# Swapping side chains on a nanobody against a DUF1566 domain

A tryptophan sits among aromatic strands and acidic loops on our target, the DUF1566 domain-containing protein from Dechloromonas sp. TW-R-39-2. The binder is a nanobody. Every structure and binding effect here comes from computation, not measurement.

Target: MSNIGIPELSEGERYLGVFSDLSGNLHHTILLSGDNDFAKWSAQMAWAKSIGGDLPTRAELLMAYETLPEAFQKTGYWSNTTHRSESGWAWFQHFGYGTQYYGHKDDELRARAVRRLPIQ

Starting binder: QVQLVESGGGLAQAGGSLRLSCAASGRTFSTYDMAWFRQPPGKEREFVAAGKFGRGKTYYADSVKGRFTISRDNAKNTVYLQMNSLKPEDTAVYYCAAVKEFLGPAPEFIDYWGQGTQVTVSS

The two are predicted to dock like this:
């Protein structure tokens, strides 16, 4: 059996899964408790850091939509992923429609944060 | 259906100005977000400017911010792109675009395109 196990979770935390980086290093991604009210992208980035986490990647938000949609309101949630060439835009996941869109960083969307644990 | 017709393209010298117009026909012009994209020679179509005029918001590509202005005349069903301080790198075919809701600077989200108007900026 090759089950790596789910790490211990604090109250209000939810497990999202295992993800890899481009070097093949693995980590668990864990959804932290808390759902921050509508704010600009930079404020949501700062908020996530202030609670010991980060905004999710696009991949992590897609996993959240597929496996934990009930943990989110049916609206847009910021990712940490910015537009490749236009500095004013970042990606978000819409939990009502299930699609990912660009949002302008000065517009206000909700956020939840994640933490990541390396898998040795 | 929405039909979009651009005009005002042509030759300009670096540092000069041009004003592009986009006349819209069809119903409910005021219910669409409007945008300008351009396609430089040998490159993919890229975002220039967008107006969510019903919400009083405008957006600009980094490369044109401060030089170009998008505006609308609702009575004439026309959207404009005022292009100031033109540079040779602004040379492109400029396209007017309409979309029910502008979701970001990607051309795949656009519902209707104009035919394009050539802008050429000489050094």
């Amino acid at each position: 059996m090759s089950n790596i196990g789910i790490p211990e979770l604090s109250e209000g935390e939810r497990y999202l899964g295992v993800f890899s980086d481009l070097s093949g290093n693995l980590h668990h991604t864990i959804l932290l408790s808390g759902d921050n009210d509508f704010a600009k992208w930079s404020a949501q980035m700062a908020w996530a850091k202030s609670i010991g986490g980060d905004l999710p990647t696009r991949a992590e938000l897609l996993m959240a939509y597929e496996t934990l949609p009930e943990a989110f309101q049916k609206t847009g949630y910021w990712s940490n992923t910015t537009h490749r060439s236009e500095s004013g835009w970042a990606w978000f996941q819409h939990f009502g429609y299930g699609t990912q869109y660009y949002g302008h960083k000065d517009d206000e969307l909700r956020a939840r944060a994640v933490r990541r644990l390396p898998i040795q | 259906q929405v039909q979009l017709v651009e005009s005002g393209g042509g030759l300009a010298q670096a540092g000069g100005s041009l004003r592009l117009s986009c006349a819209a026909s069809g119903r409910t012009f005021s219910t669409y977000d409007m945008a300008w994209f351009r396609q430089p020679p040998g490159k993919e179509r890229e975002f220039v400017a967008a107006g969510k005029f019903g919400r009083g918001k405008t957006y600009y590509a980094d490369s044109v911010k401060g030089r170009f202005t998008i505006s609308r005349d609702n009575a004439k069903n026309t959207v404009y792109l005022q292009m100031n301080s033109l540079k040779p790198e602004d040379t492109a075919v400029y396209y007017c675009a309409a979309v029910k809701e502008f979701l970001g600077p990607a051309p795949e989200f656009i519902d209707y395109w104009g035919q394009g108007t050539q802008v050429t900026v000489s050094s």

Numbering runs sequentially along each chain, without an antibody scheme. Each step applies swaps to the running best, initially the starting binder.

## 1. Y59E

Binder Y59 lies in CDR2. Its partners are unknown, because the starting binder has no reliable pose. For the Y59E variant, predicted binding deteriorates. Its placement is also uncertain, so contacts cannot explain the loss.

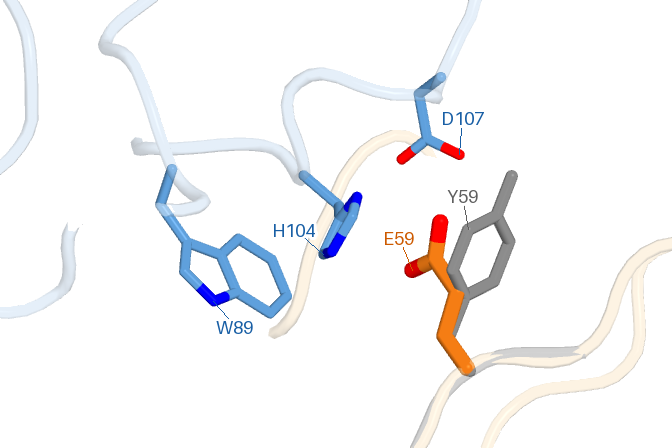
Y59E with target W89, H104 and D107, the old binder overlaid on the new pose (old side chain gray, new orange, target residues blue). In every panel, a dashed line is a polar contact in that particular model; the text goes by what most predictions agree on, which may be fewer bonds.

## 2. Y59N

The same tyrosine now becomes a small, neutral amide. With Y59N, the complex is expected to form less readily. Again no dependable pose emerges, but the two losses together hint that a ring is useful here.

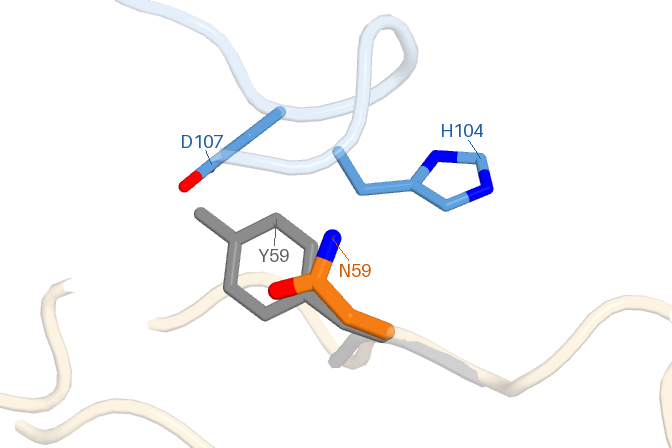
Y59N with target H104 and D107, the old binder overlaid on the new pose.

## 3. K57Y+G104A

These swaps remove a CDR2 charge and add a methyl group in CDR3, at positions with no established contacts. The pair is predicted to harm binding. The pose stays unresolved, and neither swap can be blamed alone.

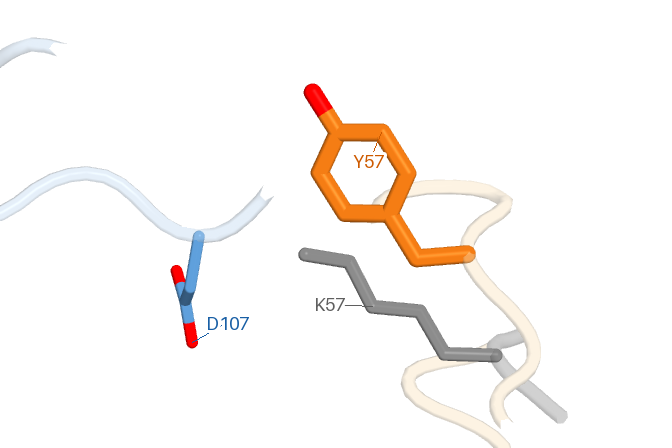
K57Y with target D107.

## 4. R55E

This swap reverses the charge of binder R55, a CDR2 residue with no known partner. The R55E mutant is predicted to bind more avidly than the running best, and takes its place. The binder now has a defined pose, yet E55 makes no steady target contact, leaving the gain unexplained.

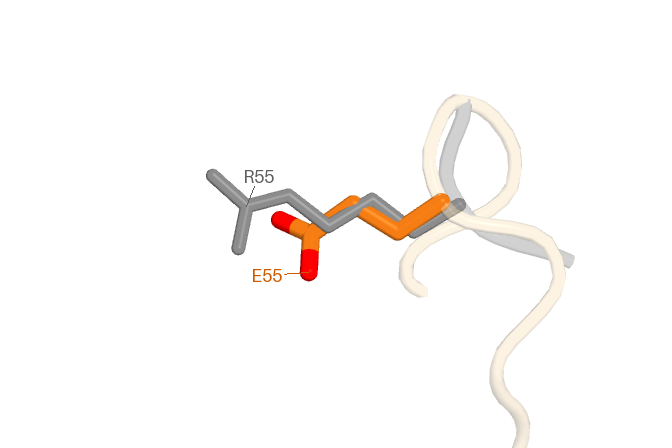
R55E, with no target residue close enough to be drawn.

## 5. A106F

Binder A106, in CDR3, grazes target Y102. With A106F included, the binder is expected to fall far short of the running best. The pose becomes unreliable, perhaps because the loop, as arranged here, cannot accommodate a large ring.

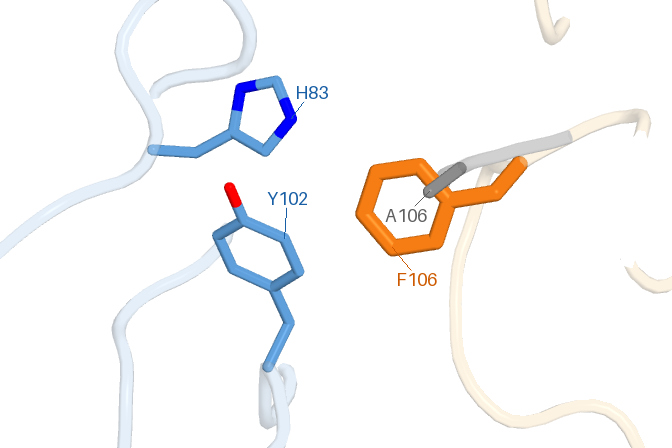
A106F with target H83 and Y102.

## 6. Y59S+L103M+G104K

Binder Y59 rests against target W89 and H104 and hydrogen-bonds to D107. In CDR3, L103 leans on target Y101, while G104 brushes target W89 and Y102. In the model, these swaps strongly disfavor complex formation. No clear pose survives. Losing the ring or crowding the glycine's position could be responsible, but the effects are inseparable.

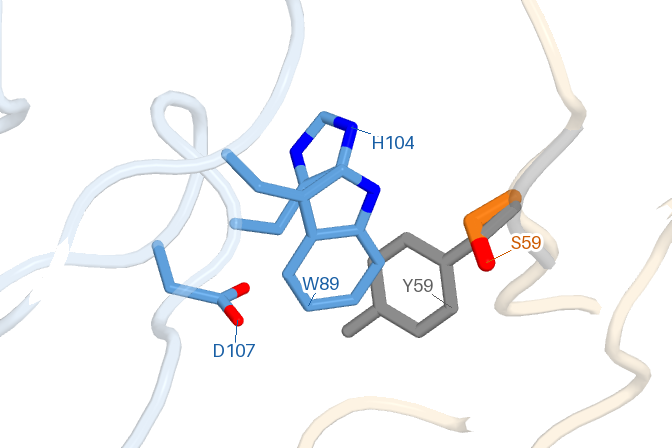
Y59S with target W89, H104 and D107, the variant overlaid on the earlier pose.

## 7. E101R+A106F

Binder E101, in CDR3, has no steady partner, and A106 lightly touches target Y102. For this variant, predicted binding deteriorates sharply. The pose is lost, as with A106F alone, so we learn little about the arginine.

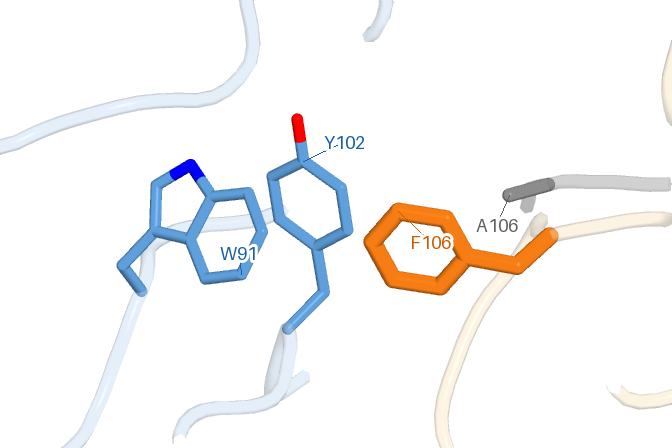
A106F with target W91 and Y102.

## 8. Y59S+G104W+P105L

Binder Y59 and G104 both meet target W89, the glycine only faintly. Binder P105 nestles against target H83, E86, W89 and Y102. After these swaps, the complex is expected to form far less readily, and no trustworthy pose remains. Glycine and proline shape tight turns, so replacing both may distort CDR3, although Y59S could also contribute.

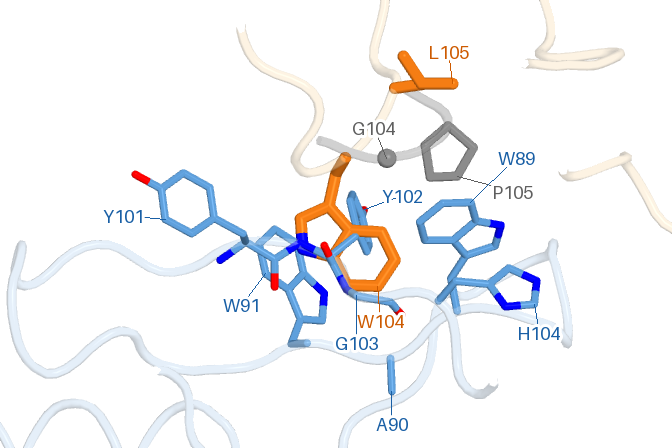
P105L and G104W with target W89, A90, W91, Y101, Y102, G103 and H104, the variant overlaid on the earlier pose.

## 9. Y59H+A106F

Binder Y59, beside target W89, H104 and D107, takes a smaller ring, while A106, near target Y102, grows. The combination is predicted to be very harmful to binding. The binder cannot be placed confidently, and since A106F alone does the same, histidine's effect stays hidden.

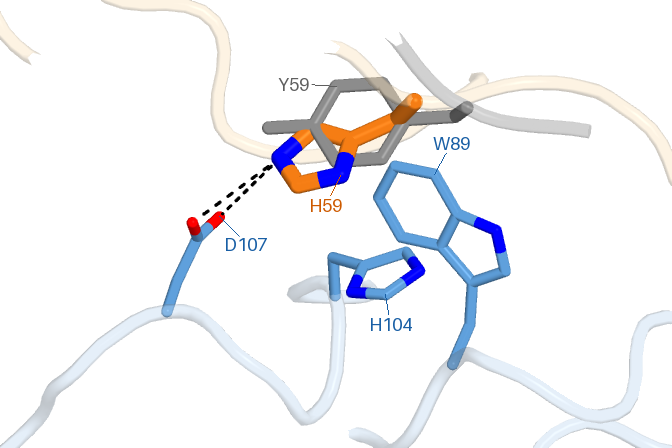
Y59H with target W89, H104 and D107.

## 10. G54S+Y59H+E101R

Binder G54, in CDR2, and E101 lack steady partners, whereas Y59 engages target W89, H104 and D107. This mutant is expected to bind more avidly, and becomes the running best.

Binder H59 keeps the tyrosine's contacts and also packs against target D107. R101 just reaches target E108, and S54 has no lasting contact. The pose shifts: binder F47 meets target W89, K52 forms a salt bridge with target D107, and K57 hydrogen-bonds to the backbone of target D106. Binder F102, L103 and P105 lose their packing on target W89, Y101 and H83, respectively.

Histidine offers both a ring and a hydrogen bond, and arginine plausibly suits the acidic loop, but no swap earns individual credit.

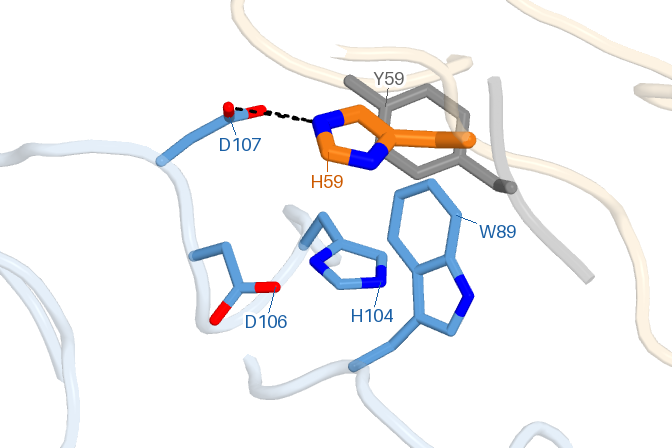
Y59H with target W89, H104, D106 and D107.

## 11. L103M

Binder L103 now only skims target F92, H94 and G103. With L103M, the binder is predicted to outbind the running best, so the swap stays. M103 packs against target H94, probably helped by its longer, flexible chain. Binder R101 settles on target F38 and binder F102 returns to target W89, while framework D62 loses its packing on target S87.

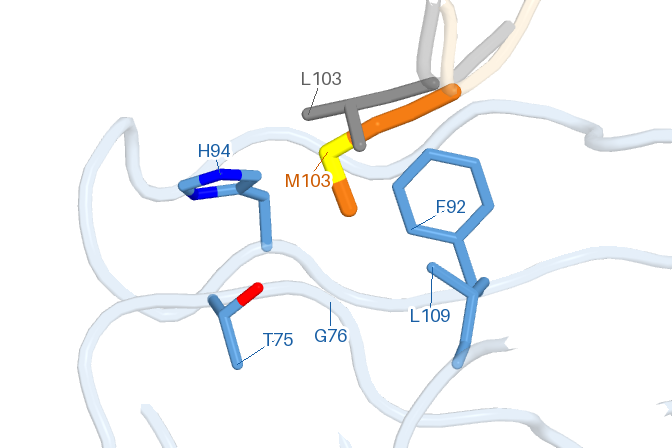
L103M with target T75, G76, F92, H94 and L109.

## 12. A106Y+F109Y

In CDR3, A106 now sits against target Y101, and F109 against target F92 and Y97. The modelled pair strongly disfavors complex formation, leaving no convincing pose. Either new hydroxyl may be costly to bury among these rings.

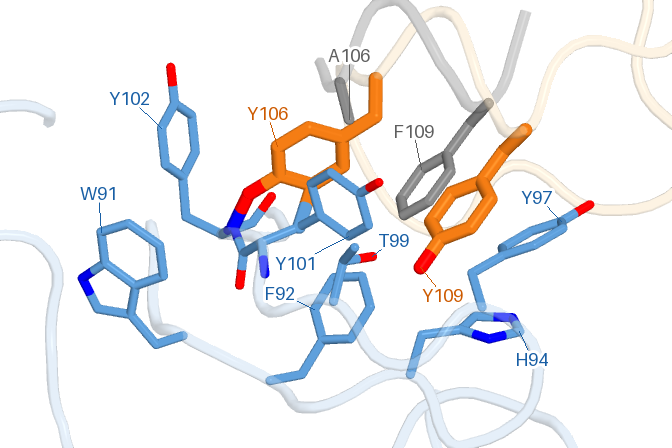
F109Y and A106Y with target W91, F92, H94, Y97, T99, Y101 and Y102.

## 13. R101L+A106N

Binder R101 lies on target F38, and A106 on target Y101. For this variant, computed binding deteriorates greatly and the pose becomes uncertain. Leucine lacks arginine's reach and charge, while asparagine puts a polar group against a ring. Either might matter.

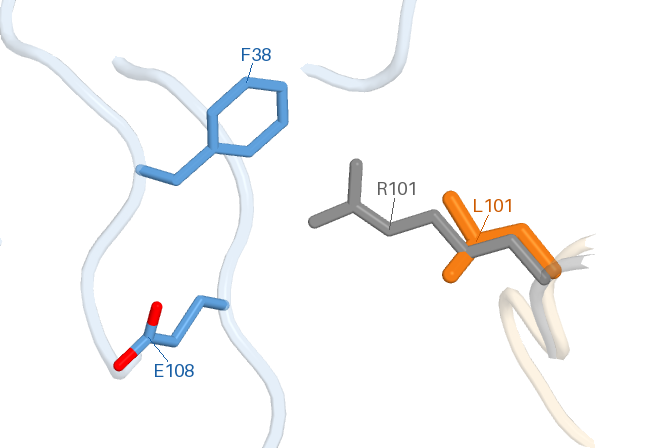
R101L with target F38 and E108, the variant overlaid on the earlier pose.

## 14. V99A+A106F

Binder V99, at the base of CDR3, has no steady target contact, while A106 touches target Y101. With both swaps, the complex is expected to form more readily, and they join the running best.

Binder F106 packs against target Y101 and Y102, and M103 adds target F92. A99 still has no steady partner. The salt bridge from binder K52 to target D107 goes, as does binder F102's packing on target W89.

Why does A106F fare differently now? The shifted pose, the smaller residue at 99, or both may make room for it. A swap's value depends on its background.

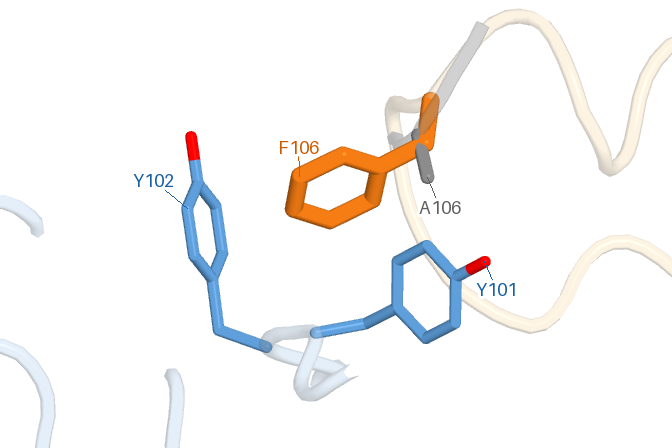
A106F with target Y101 and Y102.

## 15. R101M+F102N

Binder R101 rests on target F38 and hydrogen-bonds to the backbone of target E108. Binder F102 only brushes target D107. The pair is predicted to be very harmful to binding, and the pose is unresolved. Methionine cannot donate arginine's hydrogen bond, though the lost phenylalanine might also have supported the loop.

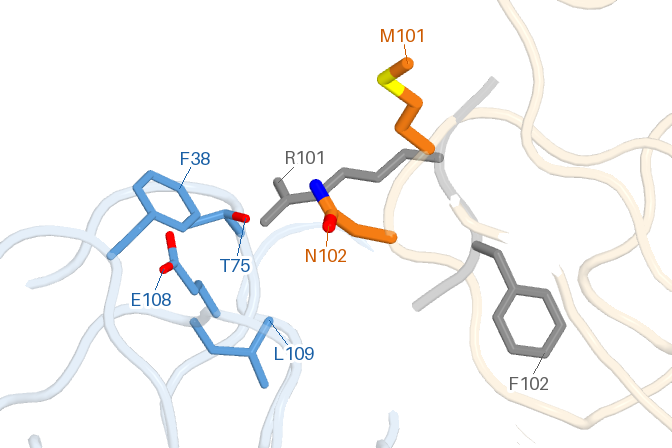
R101M and F102N with target F38, T75, E108 and L109, the variant overlaid on the earlier pose.

## 16. F102L+E108K

Binder F102 grazes target D107, while the binder's own E108, in CDR3, packs against and hydrogen-bonds to target Y101. This mutant is expected to bind far less avidly than the running best, and has no reliable pose. Lysine cannot accept a hydrogen bond as glutamate does, but F102L may share the blame.

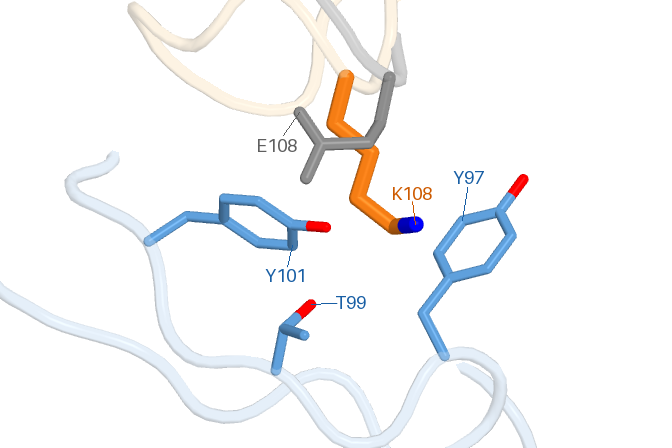
E108K with target Y97, T99 and Y101.

## What this target wants

The best design, from step 14, carries G54S+R55E+Y59H+V99A+E101R+L103M+A106F. It has a confidently modelled interface and is predicted to bind far better than the start.

Final binder: QVQLVESGGGLAQAGGSLRLSCAASGRTFSTYDMAWFRQPPGKEREFVAAGKFSEGKTHYADSVKGRFTISRDNAKNTVYLQMNSLKPEDTAVYYCAAAKRFMGPFPEFIDYWGQGTQVTVSS

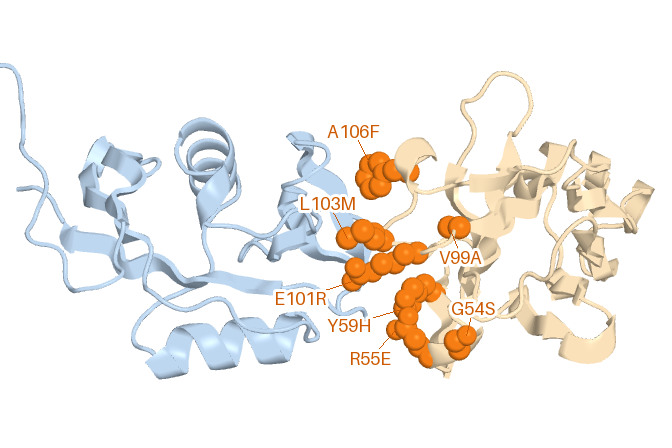
The whole final complex, target pale blue and binder pale orange, with side chains that differ from the start as orange spheres.

The predictions favor rings and nonpolar side chains over the target's aromatic strands. Binder F47, H59 and P105 surround target W89. Flexible M103 covers target F92 and H94, F106 meets target Y101 and Y102, and F109 touches target F92, Y97 and Y101.

Around that core, they favor hydrogen-bonding partners. Binder H59, K57 and R101 donate to the target's acidic loop, D106 to E108. Binder E108 bonds to target Y101, and D62 to target E86 and S87. Charge alone is a poor guide: R55E is favored even though E55 ends up near target D107.

The predictions discourage giving up the ring at binder position 59, and adding bulk at 106 before the pose and loop suit it. Replacing binder R101, F102, G104, P105, E108 or F109 also looks risky, although those losses all come from combined swaps.